A nanobody against ketohydroxyglutarate aldolase

An arginine, set in a short and largely hydrophobic strand, was the most distinctive residue of this site on ketohydroxyglutarate aldolase from Actinomycetes. A helix and neighboring loops completed the surface. Every structure and binding outcome described here was computed rather than measured.

Target sequence: MTSPGERPVGWIVTVDEERTARLDEVVAELQAAGLRVNRVLTSLGMVHGRATEEQLEALRSVDGVVSVDREQEHRISPPDAEVQ

Starting nanobody (VHH) sequence: DVQLVESGGGSVQAGGSLRLSCAASGKISDGDMVGWFRQAPGKEREGVAAGSPEYGVTYYADSVKGRFTVSLDNAENTVYLQMNSLKPEDTALYYCAANNYFSDSIDYSSLWTYWGQGTQVTVSS

Co-folded model of the target and the binder:
């Protein structure tokens, strides 16, 4: 039985503007904290990846991280994209 | 893990052509990035060309646009770099590289996880 905290989910990690010149260092620390990286958007200072909810605090603790937010799923946001 | 092995380097006169190959030991997945970097003596390693199965070609360095073409053969797990109209300033050690995630910039070579040993390209005038 898998609890919500044990299932990997999508996260968007926002990196401090002052650390974007060394984004490679922040990504390496995020990987060490358990983030399975799937996109690095250097122009936006963002890292997308998957991790369990139990890993969230470790990701937030990485030096240079401004925020860690749950990645939106298609079924949740029908503002203008979802057509029924 | 992926192992990358380059081949096809060598010496050629200016104006000539070479085709580099990079054989990957594992499947190159849709979300992977593959690319070519080069390093000339006394210079920093620079990105040359990159792409992915999902996005196609995403980068060419300005210095190689119109002359170099990167391509991927998914069936053979092989990345190619066709280099035409070669110039002496293209002389460098060329590296194949790969990531198991997408990146919108080739500028961060340390973000690339897998590297080949490199193949030398020498262009004489």
């Amino acid at each position: 039985m898998t609890s919500p905290g044990e299932r990997p989910v999508g996260w968007i990690v926002t990196v401090d503007e002052e650390r974007t010149a060394r984004l490679d260092e922040v990504v390496a620390e995020l990987q060490a904290a358990g983030l399975r990286v799937n996109r690095v958007l250097t122009s936006l200072g963002m890292v997308h990846g998957r991790a369990t909810e139990e890993q969230l605090e470790a990701l937030r603790s990485v030096d240079g991280v401004v925020s860690v937010d749950r990645e939106q799923e298609h079924r949740i946001s029908p503002p203008d994209a979802e057509v029924q | 893990d992926v192992q990358l092995v380059e081949s096809g380097g060598g010496s050629v006169q200016a104006g000539g052509s070479l085709r580099l190959s990079c054989a990957a030991s594992g499947k190159i997945s849709d979300g992977d990035m593959v690319g070519w970097f080069r390093q000339a003596p006394g210079k920093e390693r620079e990105g040359v060309a990159a792409g992915s199965p999902e996005y196609g070609v995403t980068y060419y360095a300005d210095s190689v646009k119109g002359r170099f073409t990167v391509s991927l053969d998914n069936a053979e797990n092989t990345v190619y770099l066709q280099m035409n109209s070669l110039k002496p300033e293209d002389t460098a050690l060329y590296y194949c590289a790969a990531n198991n995630y997408f990146s919108d910039s080739i500028d961060y070579s340390s973000l690339w996880t897998y590297w080949g040993q490199g193949t030398q390209v020498t262009v004489s005038s």

Residues were numbered sequentially along each chain, without an antibody numbering scheme. All mutations were in the binder, and each variant was built on and compared with the incumbent, the best design up to that point.

Our calculations indicated that S109L, in CDR3, favored complex formation, and this variant became the incumbent. The starting design had no reliable pose, whereas the variant could be placed on the target. L109 itself made no consistent contact, so any benefit was presumably indirect, perhaps through the shape of the loop.

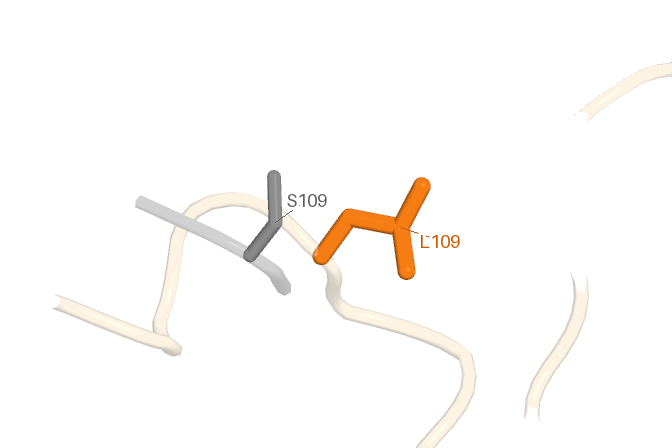
S109L is shown with no target residue near enough to draw; close-ups color the old side chain gray, the new one orange and target residues blue. Here and below, any dashes link polar atoms that lie close in one sampled model; the description keeps to bonds found in a majority of the models.

In our computational screen, Y101W with S103F, both in CDR3, was predicted to leave binding about the same, so neither was kept. W101 retained the tyrosine's packing on target V37, N38 and V40 and also reached V27. F103, like the serine, only grazed target V40 and T42. Meanwhile binder F102 lost its backbone hydrogen bond to target N38 and its packing on L41, and binder D104 lost a hydrogen bond to the target S43 backbone. These losses may have offset the added contact.

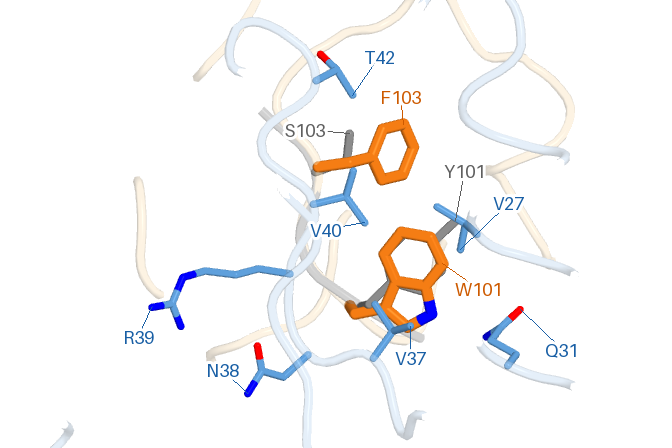
Y101W and S103F are shown with target V27, V37, N38, V40 and T42.

Carrying S103W, the nanobody was probably a weaker binder than the incumbent, and the mutation was dropped. The serine had only brushed target V40 and T42, and with tryptophan no dependable pose emerged. So large a ring may have been hard to accommodate beside the strand.

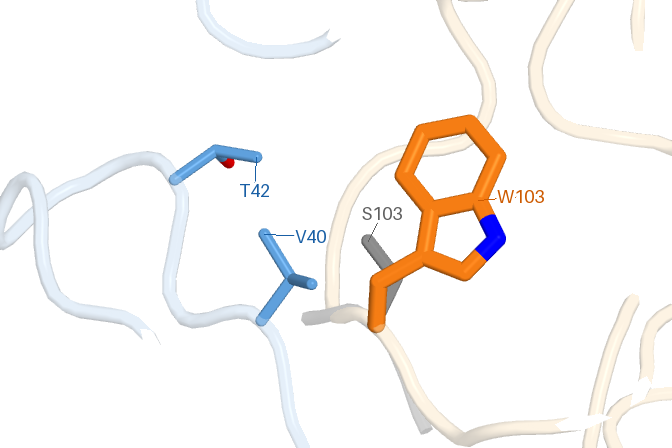
S103W is shown with target V40 and T42.

Y55V in CDR2, together with Y101S, rendered the modelled binder less sticky toward the target, and the pair was discarded. Binder Y55 had lightly touched target R39, while Y101 had covered V37, N38 and V40. The variant could not be placed reliably. Removing the ring from those valines seemed the likelier cost, although the two mutations were not separated.

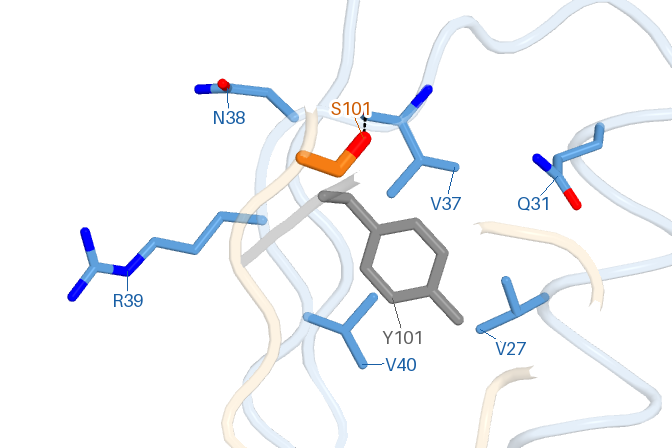
Y101S is shown with target V37, N38, R39 and V40.

Calculations indicated that Y108K, in CDR3, was roughly neutral toward complex formation, and the incumbent stayed. The tyrosine had hydrogen-bonded to the backbone of target T20 and packed on A21, L23 and T42. Lysine kept none of that packing but bonded to the A21 backbone. A polar group able to reach the helix backbone may therefore have mattered more here than the ring.

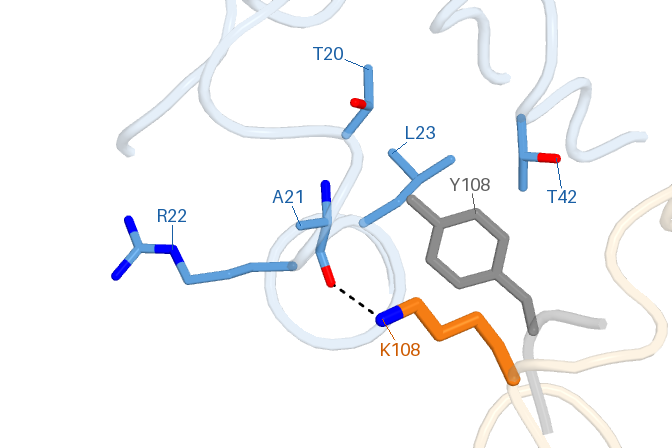
Y108K is shown with target T20, A21, L23 and T42.

F102P, in CDR3, was predicted to weaken binding greatly and was set aside. Binder F102 had formed backbone-to-backbone hydrogen bonds with target N38 and V40, much as paired β-strands do, while packing on R39 and L41. The proline variant had no credible pose. Proline lacks an amide hydrogen and restricts the backbone, so it probably disrupted that pairing as well as removing the aromatic surface.

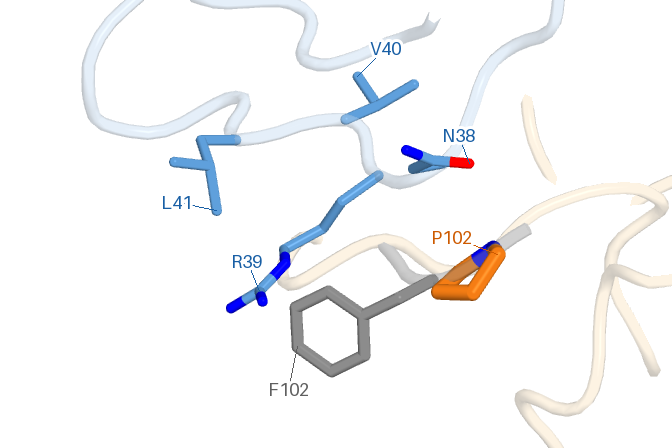
F102P is shown with target N38, R39, V40 and L41.

With D104L in CDR3, the nanobody was probably a far weaker binder than the incumbent, which was retained. The aspartate had made a backbone hydrogen bond with target V40, packed on L41 and T42, and hydrogen-bonded to both the backbones and side chains of T42 and S43. With leucine the pose became uncertain. A carboxylate can accept bonds from several amides and hydroxyls at once, which likely suited this loop in a way no hydrocarbon could.

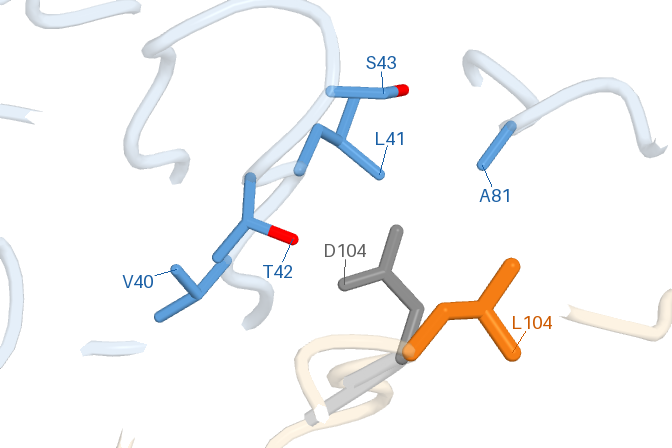
D104L is shown with target V40, L41, T42 and S43.

On its own, Y101W made the binder less sticky in the predictions and was not adopted. The tyrosine's packing on target V37, N38 and V40 gave way to no trustworthy pose. Since the same mutation had been neutral alongside S103F, the fit of the larger ring may have depended on its neighbors, though the contacts did not establish why.

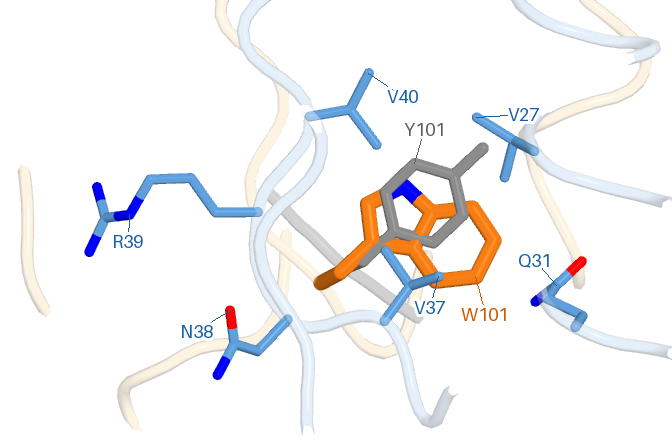
Y101W is shown with target V27, V37, N38 and V40.

Our calculations indicated that S110R, in CDR3, strongly favored complex formation, and it joined S109L in the incumbent. The serine had touched and hydrogen-bonded to target D24. Arginine formed a salt bridge with D24 and packed on both D24 and R22, while binder Y108 gained a hydrogen bond to the target L23 backbone. Charge pairing and the longer side chain's packing apparently outweighed the nearby positive charge of R22.

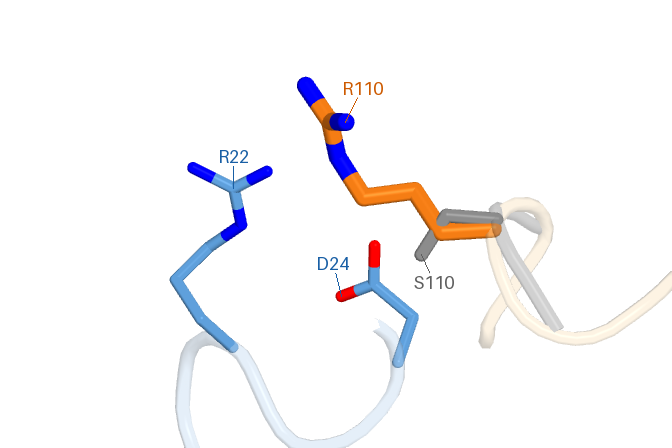
S110R is shown with target R22 and D24.

In the screen, Y101F with D104S was predicted to weaken binding sharply, so both were dropped. No reliable pose remained to support either the packing of position 101 on target V37, N38 and V40 or the bonds from position 104 to T42 and S43. Phenylalanine removed only a hydroxyl, whereas serine removed a charge and shortened the reach. That made D104S the likelier cause, without proving it.

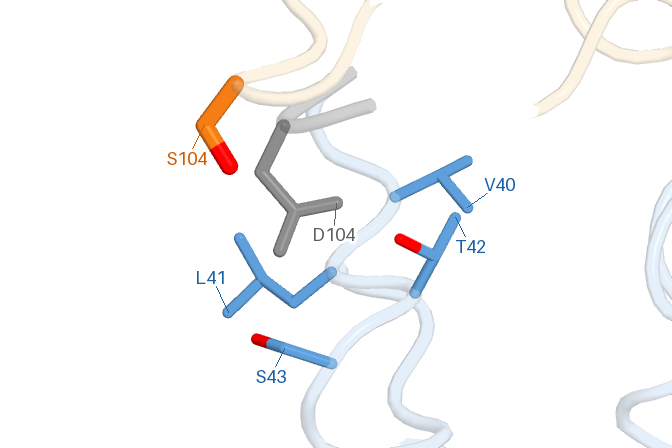
D104S is shown with target V40, L41, T42 and S43, with the variant laid onto the earlier design's pose.

Carrying D104F and S105G, neighbors in CDR3, the nanobody was probably a much weaker binder, and the incumbent stood. Binder D104 had bonded to target T42 and S43, and S105 had rested against T42. The variant could not be positioned with confidence. Phenylalanine could not replace those side-chain hydrogen bonds, and glycine may also have loosened the loop, so either could have contributed.

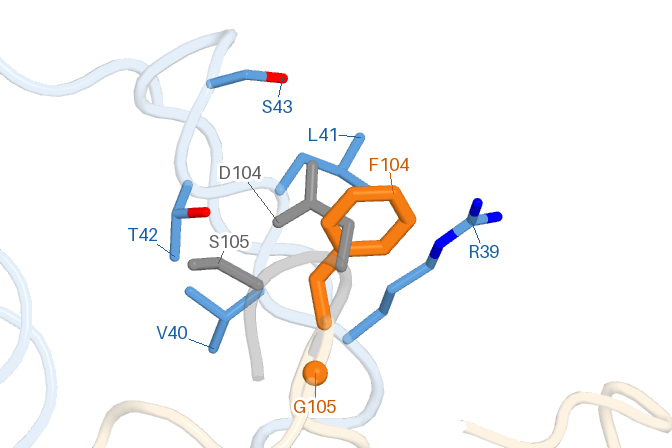
D104F and S105G are shown with target V40, L41, T42 and S43.

D104S with Y108F rendered the modelled binder far less sticky, and neither was carried forward. In the incumbent, Y108 had hydrogen-bonded to the backbones of target A21, L23 and D24 and to the D24 side chain, and packed on L23, D24 and T42. The variant lacked a convincing pose. It had lost both the tyrosine hydroxyl facing the helix and the carboxylate facing T42 and S43, and their effects could not be told apart.

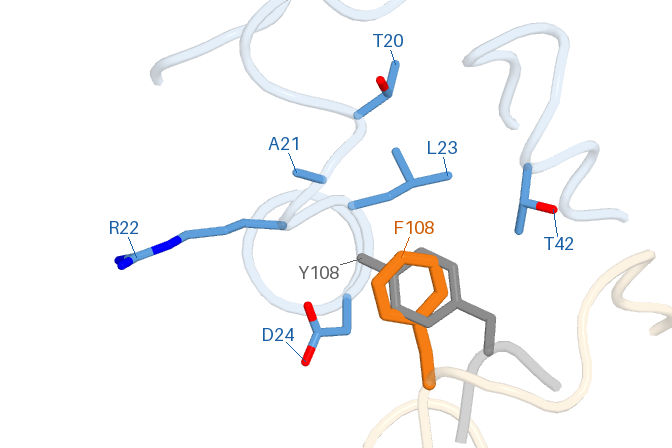
Y108F is shown with target A21, L23, D24 and T42.

The calculations indicated that L111R, in CDR3, strongly disfavored complex formation, and it was rejected. Leucine had packed on target D24 and V40, while arginine kept only the D24 contact and formed no salt bridge. Binder Y55 gained a hydrogen bond to target R39, but Y108 lost its bonds to the A21 and L23 backbones and its packing on L23. The space between helix and strand seemed to need a hydrophobic side chain, despite the acid beside it.

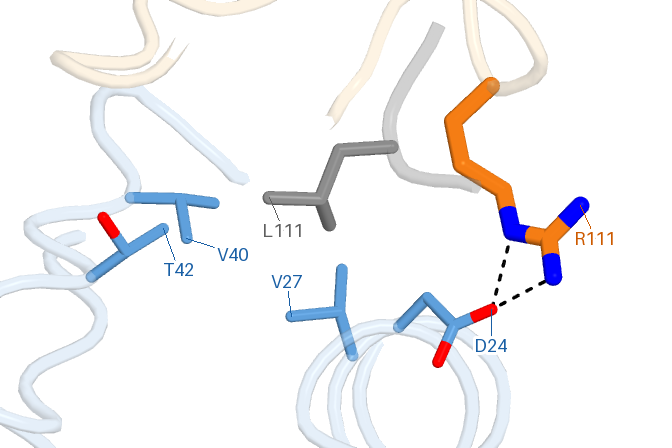
L111R is shown with target D24, V27, V40 and T42.

S103I with I106L, both in CDR3, was predicted to strengthen binding, and this variant became the incumbent. I103 grazed target V40 and T42 as serine had, and position 106 made no persistent contact before or after. Elsewhere, binder Y55 settled onto target R39 and L111 onto V27. Binder D104 lost its packing on T42, and Y108 lost its bonds to the A21 and L23 backbones. The pair may have adjusted how the loop sat, but neither mutation could be credited alone.

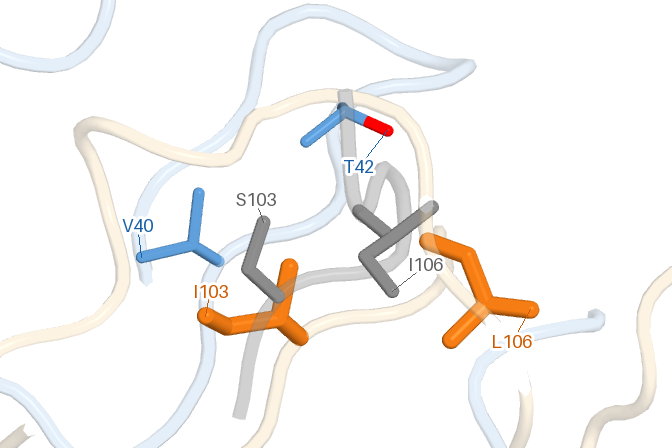
S103I and I106L are shown with target V40 and T42.

With Y101W and D104M, the nanobody was probably a far weaker binder than the incumbent, and both were discarded. Y101 had still lain on target V37, N38 and V40, and D104 had still bonded to T42 and S43, but the variant had no dependable pose. Methionine was a poor chemical substitute for the carboxylate, and tryptophan had already been unfavorable alone, so both may have hurt.

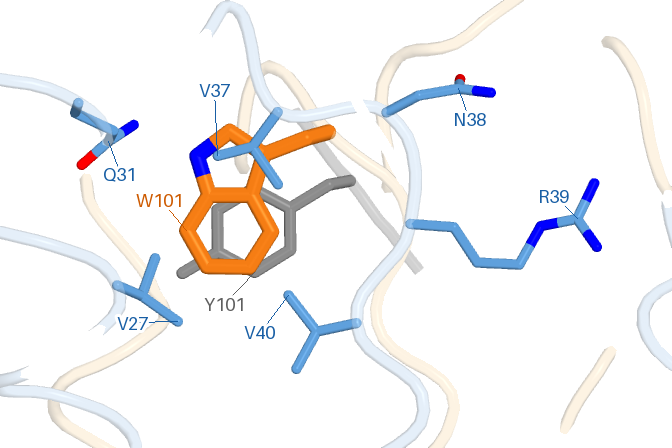
Y101W is shown with target V27, V37, N38 and V40.

Tried on the updated incumbent, F102P made the binder far less sticky in the model and was not kept. This time a pose survived. Proline still packed on target R39 and kept a backbone bond with V40, but the N38 bond and the L41 packing disappeared, consistent with its missing amide hydrogen and smaller ring. Binder R110 regained a salt bridge to target D24 that the incumbent had lacked, which evidently did not compensate.

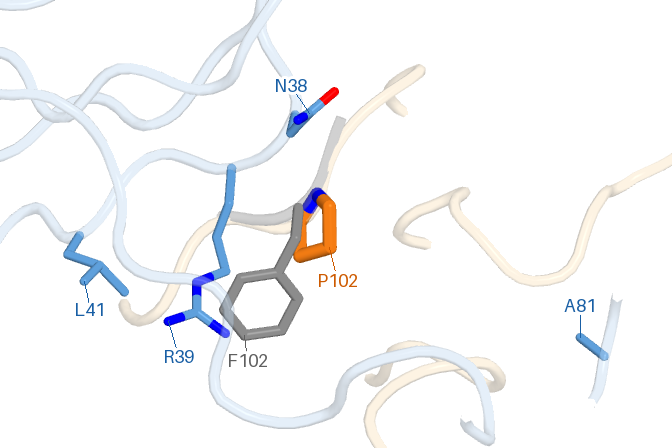
F102P is shown with target N38, R39 and L41.

The best design overall carried S103I, I106L, S109L and S110R. It was predicted to bind far better than the starting nanobody, with a moderately confident interface.

Final sequence: DVQLVESGGGSVQAGGSLRLSCAASGKISDGDMVGWFRQAPGKEREGVAAGSPEYGVTYYADSVKGRFTVSLDNAENTVYLQMNSLKPEDTALYYCAANNYFIDSLDYLRLWTYWGQGTQVTVSS

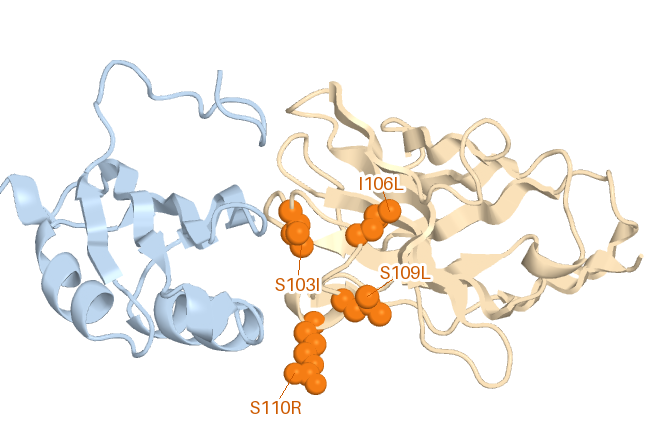
The final complex is shown with the target in pale blue, the binder in pale orange and the side chains that differ from the start as orange spheres.

The predictions favored a CDR3 that paired with the target strand while also reaching the helix. Along the strand, they favored binder Y101 over target V37, N38 and V40, then F102 bonding through its backbone to N38 and V40 and packing on R39 and L41. The carboxylate of binder D104 suited target T42 and S43, and every variant that replaced it fared far worse. From CDR2, binder Y55 added packing on target R39 and P79.

At the helix, the predictions favored a hydrogen-bond donor at binder position 108, either tyrosine or lysine, and leucine at 111 against target D24 and V27. Arginine at 110 beside target D24 gave the one large gain, although the final model showed packing there without the salt bridge. Hydrophobic residues at binder positions 103, 106 and 109 accompanied gains with little or no direct contact. The changes predicted to be worth avoiding were proline at 102, loss of the aspartate at 104, arginine at 111, and a lone tryptophan substitution at 101 or 103.